Designing a nanobody against an archaeal Lrp/AsnC family regulator

This site on an Lrp/AsnC family transcriptional regulator from a Candidatus Bathyarchaeota archaeon posed a problem of mixed chemistry. A helix and a neighboring strand set lysines and glutamates among hydrophobic side chains, and burying a charge is costly unless something replaces the water around it.

The target sequence was: MKFISSQCYLNIGLEAIILVRVSSSFQGNIEKVLKISGVKKVYELTGDIDLLIEVEASSETDLRRIVDEILNIKGVESTDTRVILSRMVK

The starting nanobody was: EVQLAESGGGLVEPGGSLRLSCAASGRGVRILSMGWGRQAPGKQRELVATIWGDGSIDYVDSVKGRFTISRDNAKNTVYLQMNSLKPEDTAVYYCNAPFRDSSGVYGLSWGQGTQVTVSS

Computed backbone of the complex, before any changes:
Amino acid sequence: MKFISSQCYLNIGLEAIILVRVSSSFQGNIEKVLKISGVKKVYELTGDIDLLIEVEASSETDLRRIVDEILNIKGVESTDTRVILSRMVK
Amino acid sequence: EVQLAESGGGLVEPGGSLRLSCAASGRGVRILSMGWGRQAPGKQRELVATIWGDGSIDYVDSVKGRFTISRDNAKNTVYLQMNSLKPEDTAVYYCNAPFRDSSGVYGLSWGQGTQVTVSS
């Protein structure tokens, strides 16, 4: 059995959500999140997770860049990244 | 909801200047920040300049000292003065503004773009 080479990634991107907790010093830095290349939408949430961020990344390396840029924003305390395996819409 | 209309693009020789304008319109528009991005052929769109609600300004390094962003809050209009243009500045330039949809989801609105071509 042969494995398909990673070179067969034909610019098919990764879709992910990033769950983010922020401190009070975040102070509406949602605009800065929106300016990160690859960020598509930001949701403010109730409960113990403050933001859900939808992203598209061209590669795993690109996804790591997006996460790192989010973590560098003042007031971001933690992230939890979940790659989307499938989506069902009506 | 937010409509963005760019103008001012064109063909210019290296070393020349252009001034782009972008007017924001739509119901309930409040301008906290506005900015410009560009997309060169075969490349991803990159942010070029942002003027934030507190008046602070960010530029991508490749345009610092050559491009100046400004805005007129009374007109909800942002400008990009582009001086000392180089062939590598050739791109479609898009303005952007943040917006929150009726479902409470935040996004960036982008305009239709204006072509800037720098060639001899």

Residues were numbered sequentially along each chain, with no antibody scheme. All structures were models, so every effect on binding was a prediction rather than a measurement. Each design was made from, and compared with, the best one so far, called the template.

The first edit, Trp52Asp, replaced a CDR2 ring that lay against the target's Glu31, Lys32 and Lys35. In the model it appeared to leave binding about the same. Asp52 made no lasting contact, and binder Asn96 lost its hydrogen bond to target Lys35. Neither the ring nor that bond seemed essential, and the template kept Trp52.

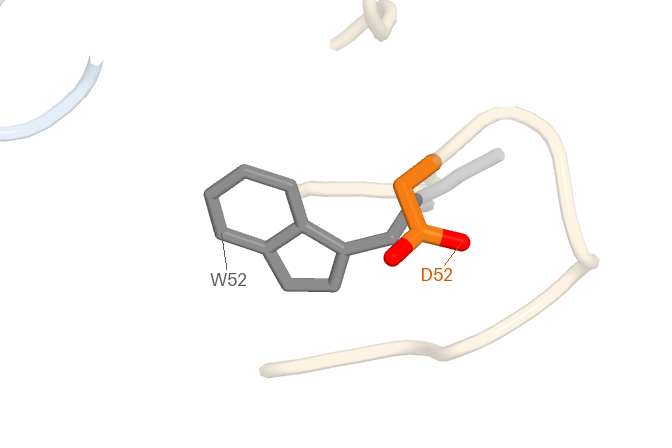
Trp52Asp, with no target residue near enough to draw; close-ups show the old side chain in gray, the new in orange and target residues in blue. Each close-up shows one of several predicted models, with close polar atoms joined by dashes; the text goes by what most predictions agree on, which may be fewer bonds.

Thr50Val removed a CDR2 hydroxyl that hydrogen-bonded to target Lys35. Under this edit, predicted binding was far worse, and the nanobody could not be placed reliably. Valine is nearly the shape of threonine, so a nonpolar group beside the lysine's charge was a plausible cause.

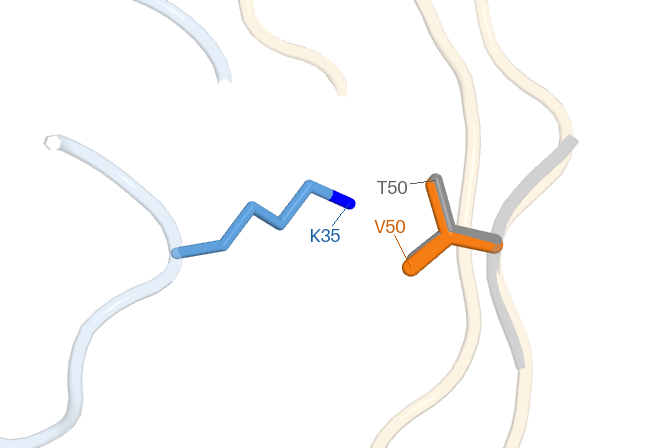
Thr50Val overlaid on the template's pose, with target Lys35.

Gly35Pro altered a binder residue in CDR1 that only grazed the target's Lys35. Computation placed it far below the template, with no dependable binding geometry. Proline may have crowded the lysine or distorted the nanobody's backbone.

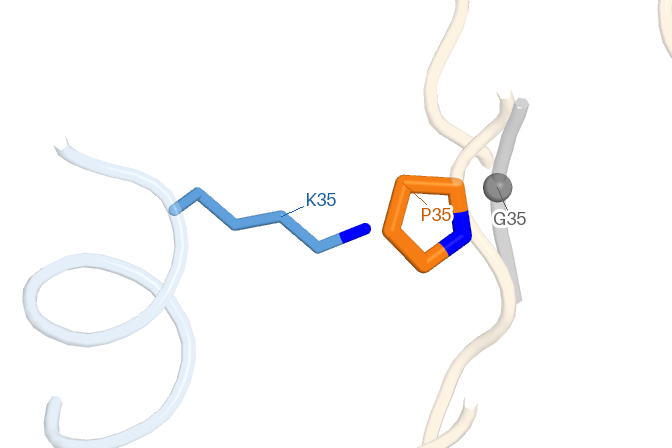
Gly35Pro overlaid on the template's pose, with target Lys35.

Tyr106Asp changed a CDR3 residue that touched target Ile30, Leu34 and Glu44, hydrogen-bonded to Glu44, and paired backbone to backbone with Val42. When modeled, it appeared to impair binding severely, and no credible complex emerged. Aspartate probably left the hydrophobic residues uncovered while bringing a like charge toward Glu44.

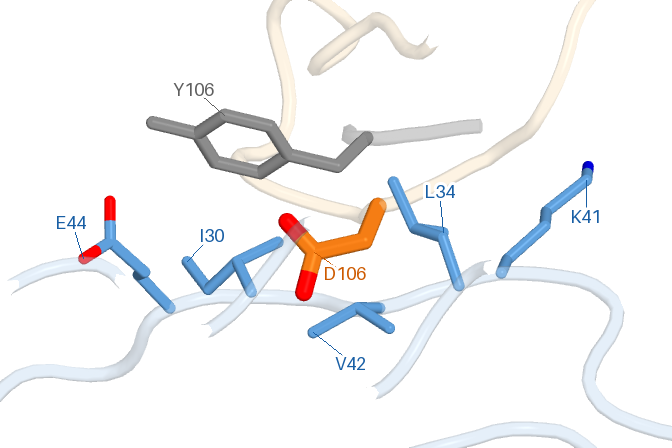
Tyr106Asp on the template's pose, with target Ile30, Leu34, Lys41, Val42 and Glu44.

In CDR1, Ser33Arg replaced a small hydrogen-bonding partner of target Glu31. With this edit, expected binding was much weaker and the pose uncertain. Arginine could in principle pair with glutamate, but it was probably too long here, and target Lys35 was close by.

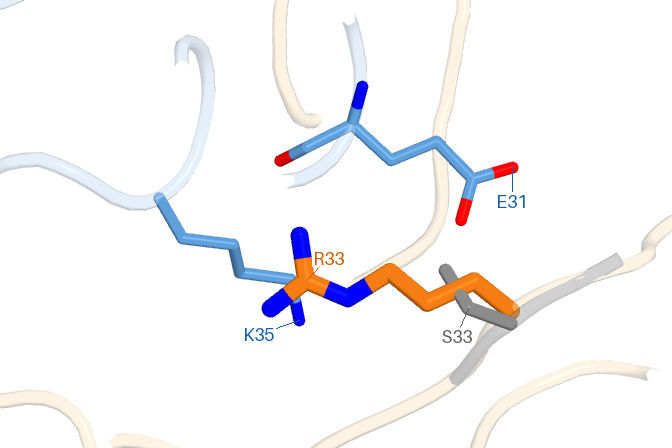
Ser33Arg on the template's pose, with target Glu31 and Lys35.

One design combined Thr50Gln, at the hydrogen bond to target Lys35, with Val105Tyr, where CDR3 rested on target Lys41 and Tyr43. The pair was predicted to fall far below the template, and the model found no trustworthy arrangement. Both edits added bulk, but neither could be blamed individually.

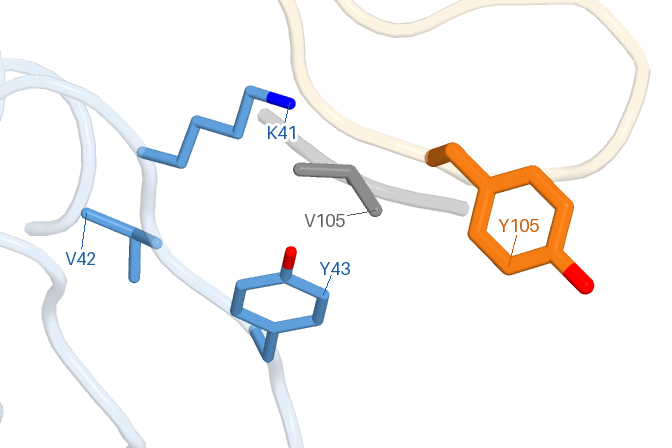
Val105Tyr on the template's pose, with target Lys41, Val42 and Tyr43.

Leu108Ile moved the branch point of a CDR3 side chain that leaned on target Lys35. The modeled edit appeared to enhance binding greatly, and this design became the template. Ile108 reached target Leu34 as well as Lys35, while binder Leu32 met Glu31 and binder Pro98 shifted from Glu31 to Lys35. Branching nearer the backbone probably fitted the helix surface more closely.

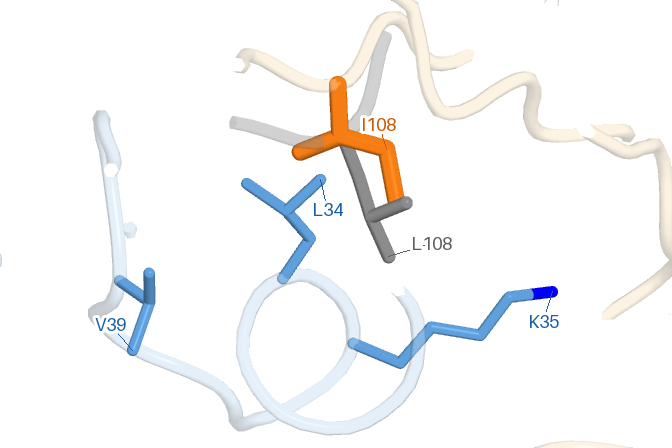
Leu108Ile, with target Leu34, Lys35 and Val39.

Asn96Tyr exchanged a CDR3 amide that hydrogen-bonded to target Lys35 for an aromatic ring. Under it, computed binding was far worse, with no reliable placement. Since Trp52Asp had shed the same bond harmlessly, crowding by the ring was the likelier explanation.

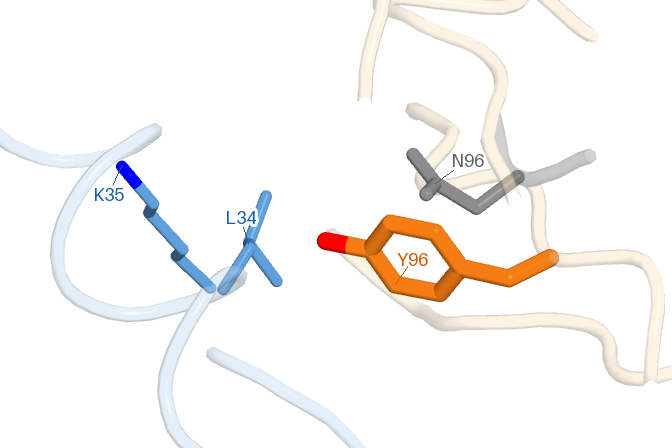
Asn96Tyr, with target Leu34 and Lys35.

Gly53Pro changed a CDR2 residue whose backbone hydrogen-bonded to target Glu31. The prediction put it well below the template and left its pose unresolved. Proline has no amide hydrogen to donate and restricts the backbone, either of which could have disrupted this contact.

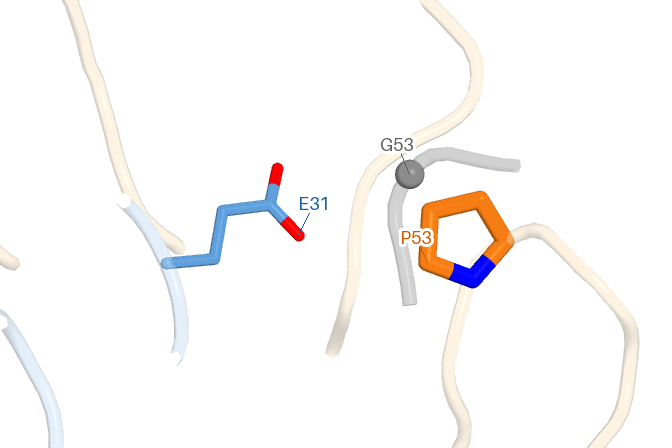
Gly53Pro, with target Glu31.

Tyr106Lys put a positive charge where the binder's ring touched target Ile30, Leu34, Val42 and Glu44 and hydrogen-bonded with the last two. In the model it appeared to weaken binding sharply, and no convincing complex formed. With both charges now disfavored, the position seemed to need the ring's broad surface more than a counterion for Glu44.

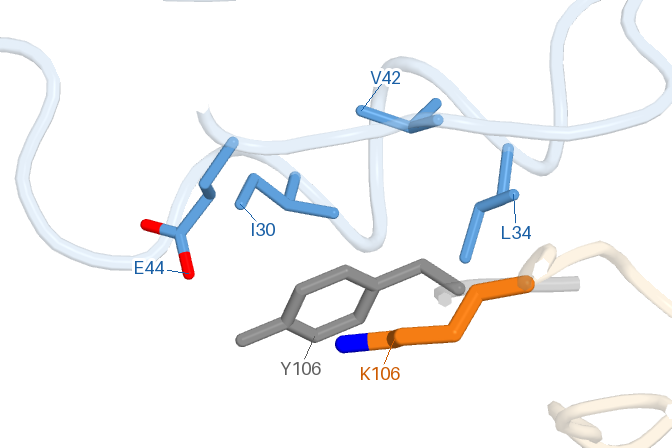
Tyr106Lys on the template's pose, with target Ile30, Leu34, Val42 and Glu44.

Gly107Glu added a side chain to a CDR3 position that had only brushed target Leu34 and Lys40. With it, predicted binding was better, and the edit joined Ile108 in the template. Glu107 lay against target Lys41. No salt bridge was seen, so added surface and a general attraction to the nearby lysines were the likely benefits.

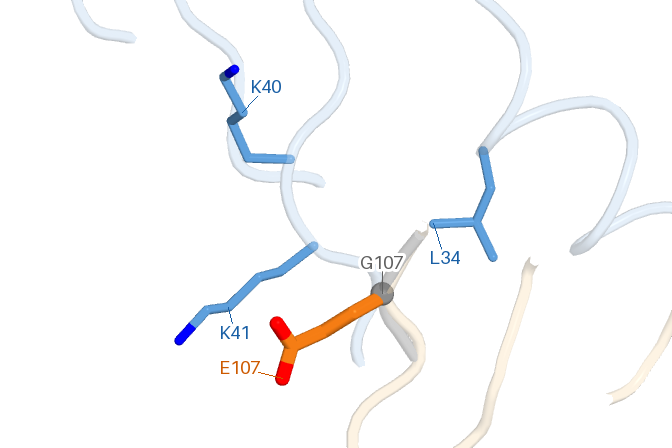
Gly107Glu, with target Leu34, Lys40 and Lys41.

Gly35Ile placed a branched hydrophobic group where the binder's glycine scarcely met target Lys35. Computation ranked it far beneath the template and could not settle on a pose. As with proline, there was probably too little room.

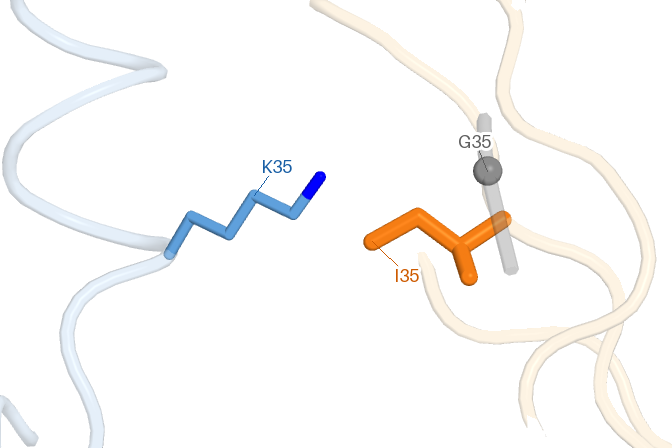
Gly35Ile, with target Lys35.

Gly53Ser and Pro98Val were made together, the first at the backbone hydrogen bond to target Glu31 and the second where CDR3 touched Glu31 and Lys35. As modeled, they appeared to enhance binding, and both entered the template. Ser53 kept the backbone bond and added a side-chain bond to Glu31, Val98 extended its contacts to Leu34, and binder Ile108 paired its backbone with target Lys40. Binder Tyr106 lost its Leu34 contact and its hydrogen bond to Glu44, and binder Thr50 lost its bond to Lys35, so these were apparently dispensable here. Either edit, or both, could have supplied the gain.

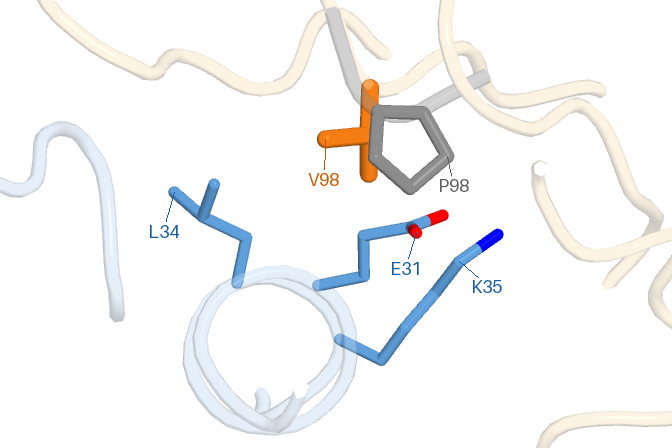
Pro98Val, with target Glu31, Leu34 and Lys35.

Glu107Tyr replaced the binder's acidic side chain resting on target Lys41. Under this edit, expected binding was worse. Tyr107 still touched Lys41 and binder Ser33 gained a backbone bond to Glu31, but Ile108 lost its backbone pairing with target Lys40. That loss, or the missing negative charge, may have accounted for the decline.

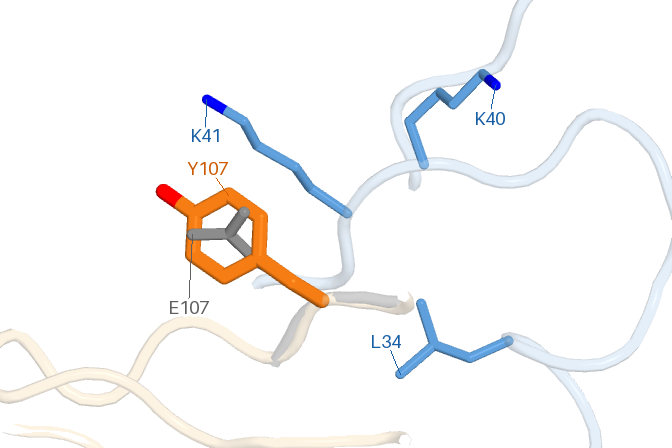
Glu107Tyr, with target Leu34, Lys40 and Lys41.

Val105Gln made the binder's contact with target Lys41 and Tyr43 longer and more polar. The prediction placed it below the template. Gln105 touched the same residues, and binder Glu107 even gained a salt bridge to Lys41, so the contacts did not explain the result. Valine may simply have suited a strand-like backbone better.

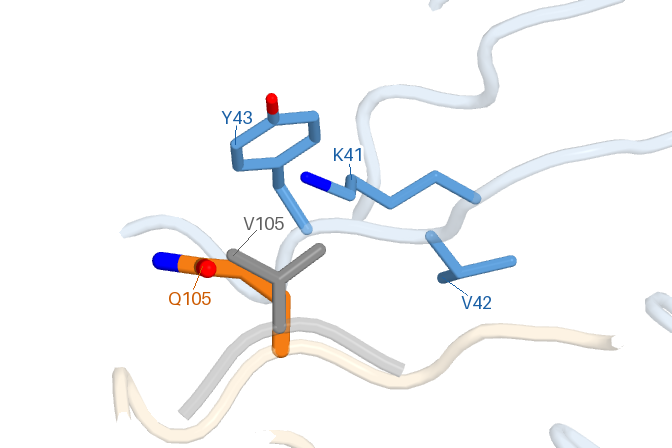
Val105Gln, with target Lys41, Val42 and Tyr43.

Ser33Phe put a ring in place of the binder hydroxyl bonded to target Glu31. In the model it appeared to impair binding greatly. Phe33 only skimmed target Leu34, and although binder Tyr106 regained Leu34, Val98 lost Lys35 and Ile108 lost both Leu34 and Lys35. Taken with arginine, this suggested that bulk here forced the binder away from the helix.

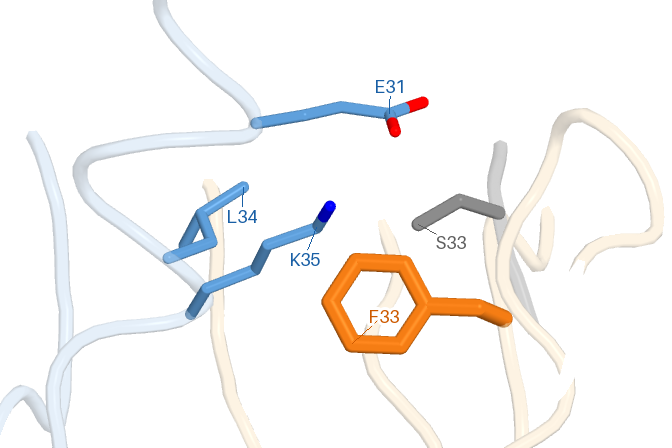
Ser33Phe, with target Glu31, Leu34 and Lys35.

Tyr106Trp enlarged the binder ring that touched target Ile30 and Glu44 and paired its backbone with Val42. With this edit, computed binding was worse. Yet Trp106 kept the pairing, touched Ile30, Glu31, Leu34 and Val42, and hydrogen-bonded to Glu44, which also gained a salt bridge from binder Arg100. These contacts gave no reason for the decline, though its being milder than with aspartate or lysine fitted a preference for an aromatic ring.

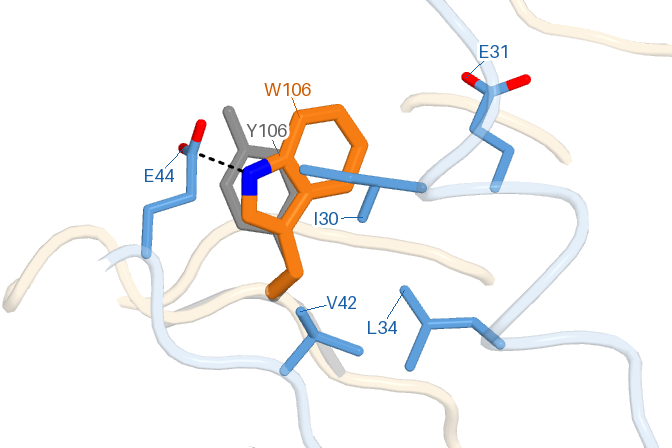
Tyr106Trp, with target Ile30, Glu31, Leu34, Val42 and Glu44.

Gly35Val added a smaller branched group at the binder position just touching target Lys35. Computation put it far below the template. Val35 did contact Lys35, but binder Leu47 and Ile108 lost that lysine, and binder Ser33 switched its hydrogen bond from Glu31 to Lys35. The valine seemed to displace the lysine, consistent with crowding by all three replacements.

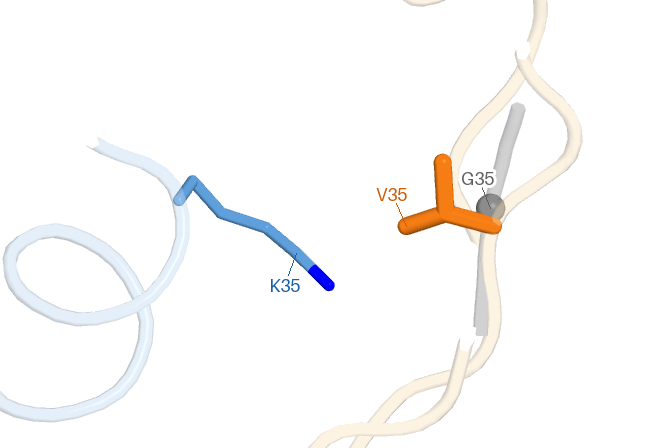
Gly35Val, with target Lys35.

The best design carried Gly53Ser, Pro98Val, Gly107Glu and Leu108Ile. It had a confidently modeled interface and was predicted to bind far better than the starting nanobody.

Its sequence was: EVQLAESGGGLVEPGGSLRLSCAASGRGVRILSMGWGRQAPGKQRELVATIWSDGSIDYVDSVKGRFTISRDNAKNTVYLQMNSLKPEDTAVYYCNAVFRDSSGVYEISWGQGTQVTVSS

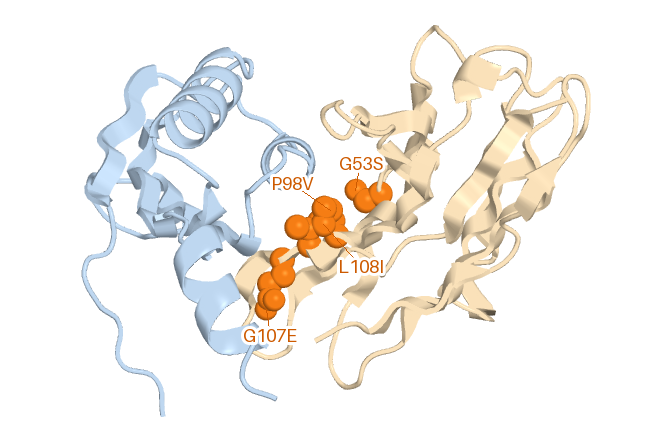
The final complex, with the target in pale blue, the binder in pale orange and the side chains changed from the start as orange spheres.

On the target's helix, the predictions favored compact branched side chains over Leu34 and Lys35, above all the binder's Ile108, and small hydroxyls facing Glu31, as at Ser33. Val98 and Ser53 fitted this pattern but were supported only as a pair. Around target Lys35 they favored leaving room, with binder Gly35 and the modest polar Thr50 and Asn96, whereas the Trp52 ring mattered little. Along the target's strand, they favored backbone pairing with Lys40 and Val42, valine at binder position 105, tyrosine at 106 and glutamate at 107. They disfavored bulk at binder positions 33, 35 and 96, proline at 35 or 53, valine at 50 and either charge at 106. Extra contacts, even salt bridges, did not by themselves mean better predicted binding.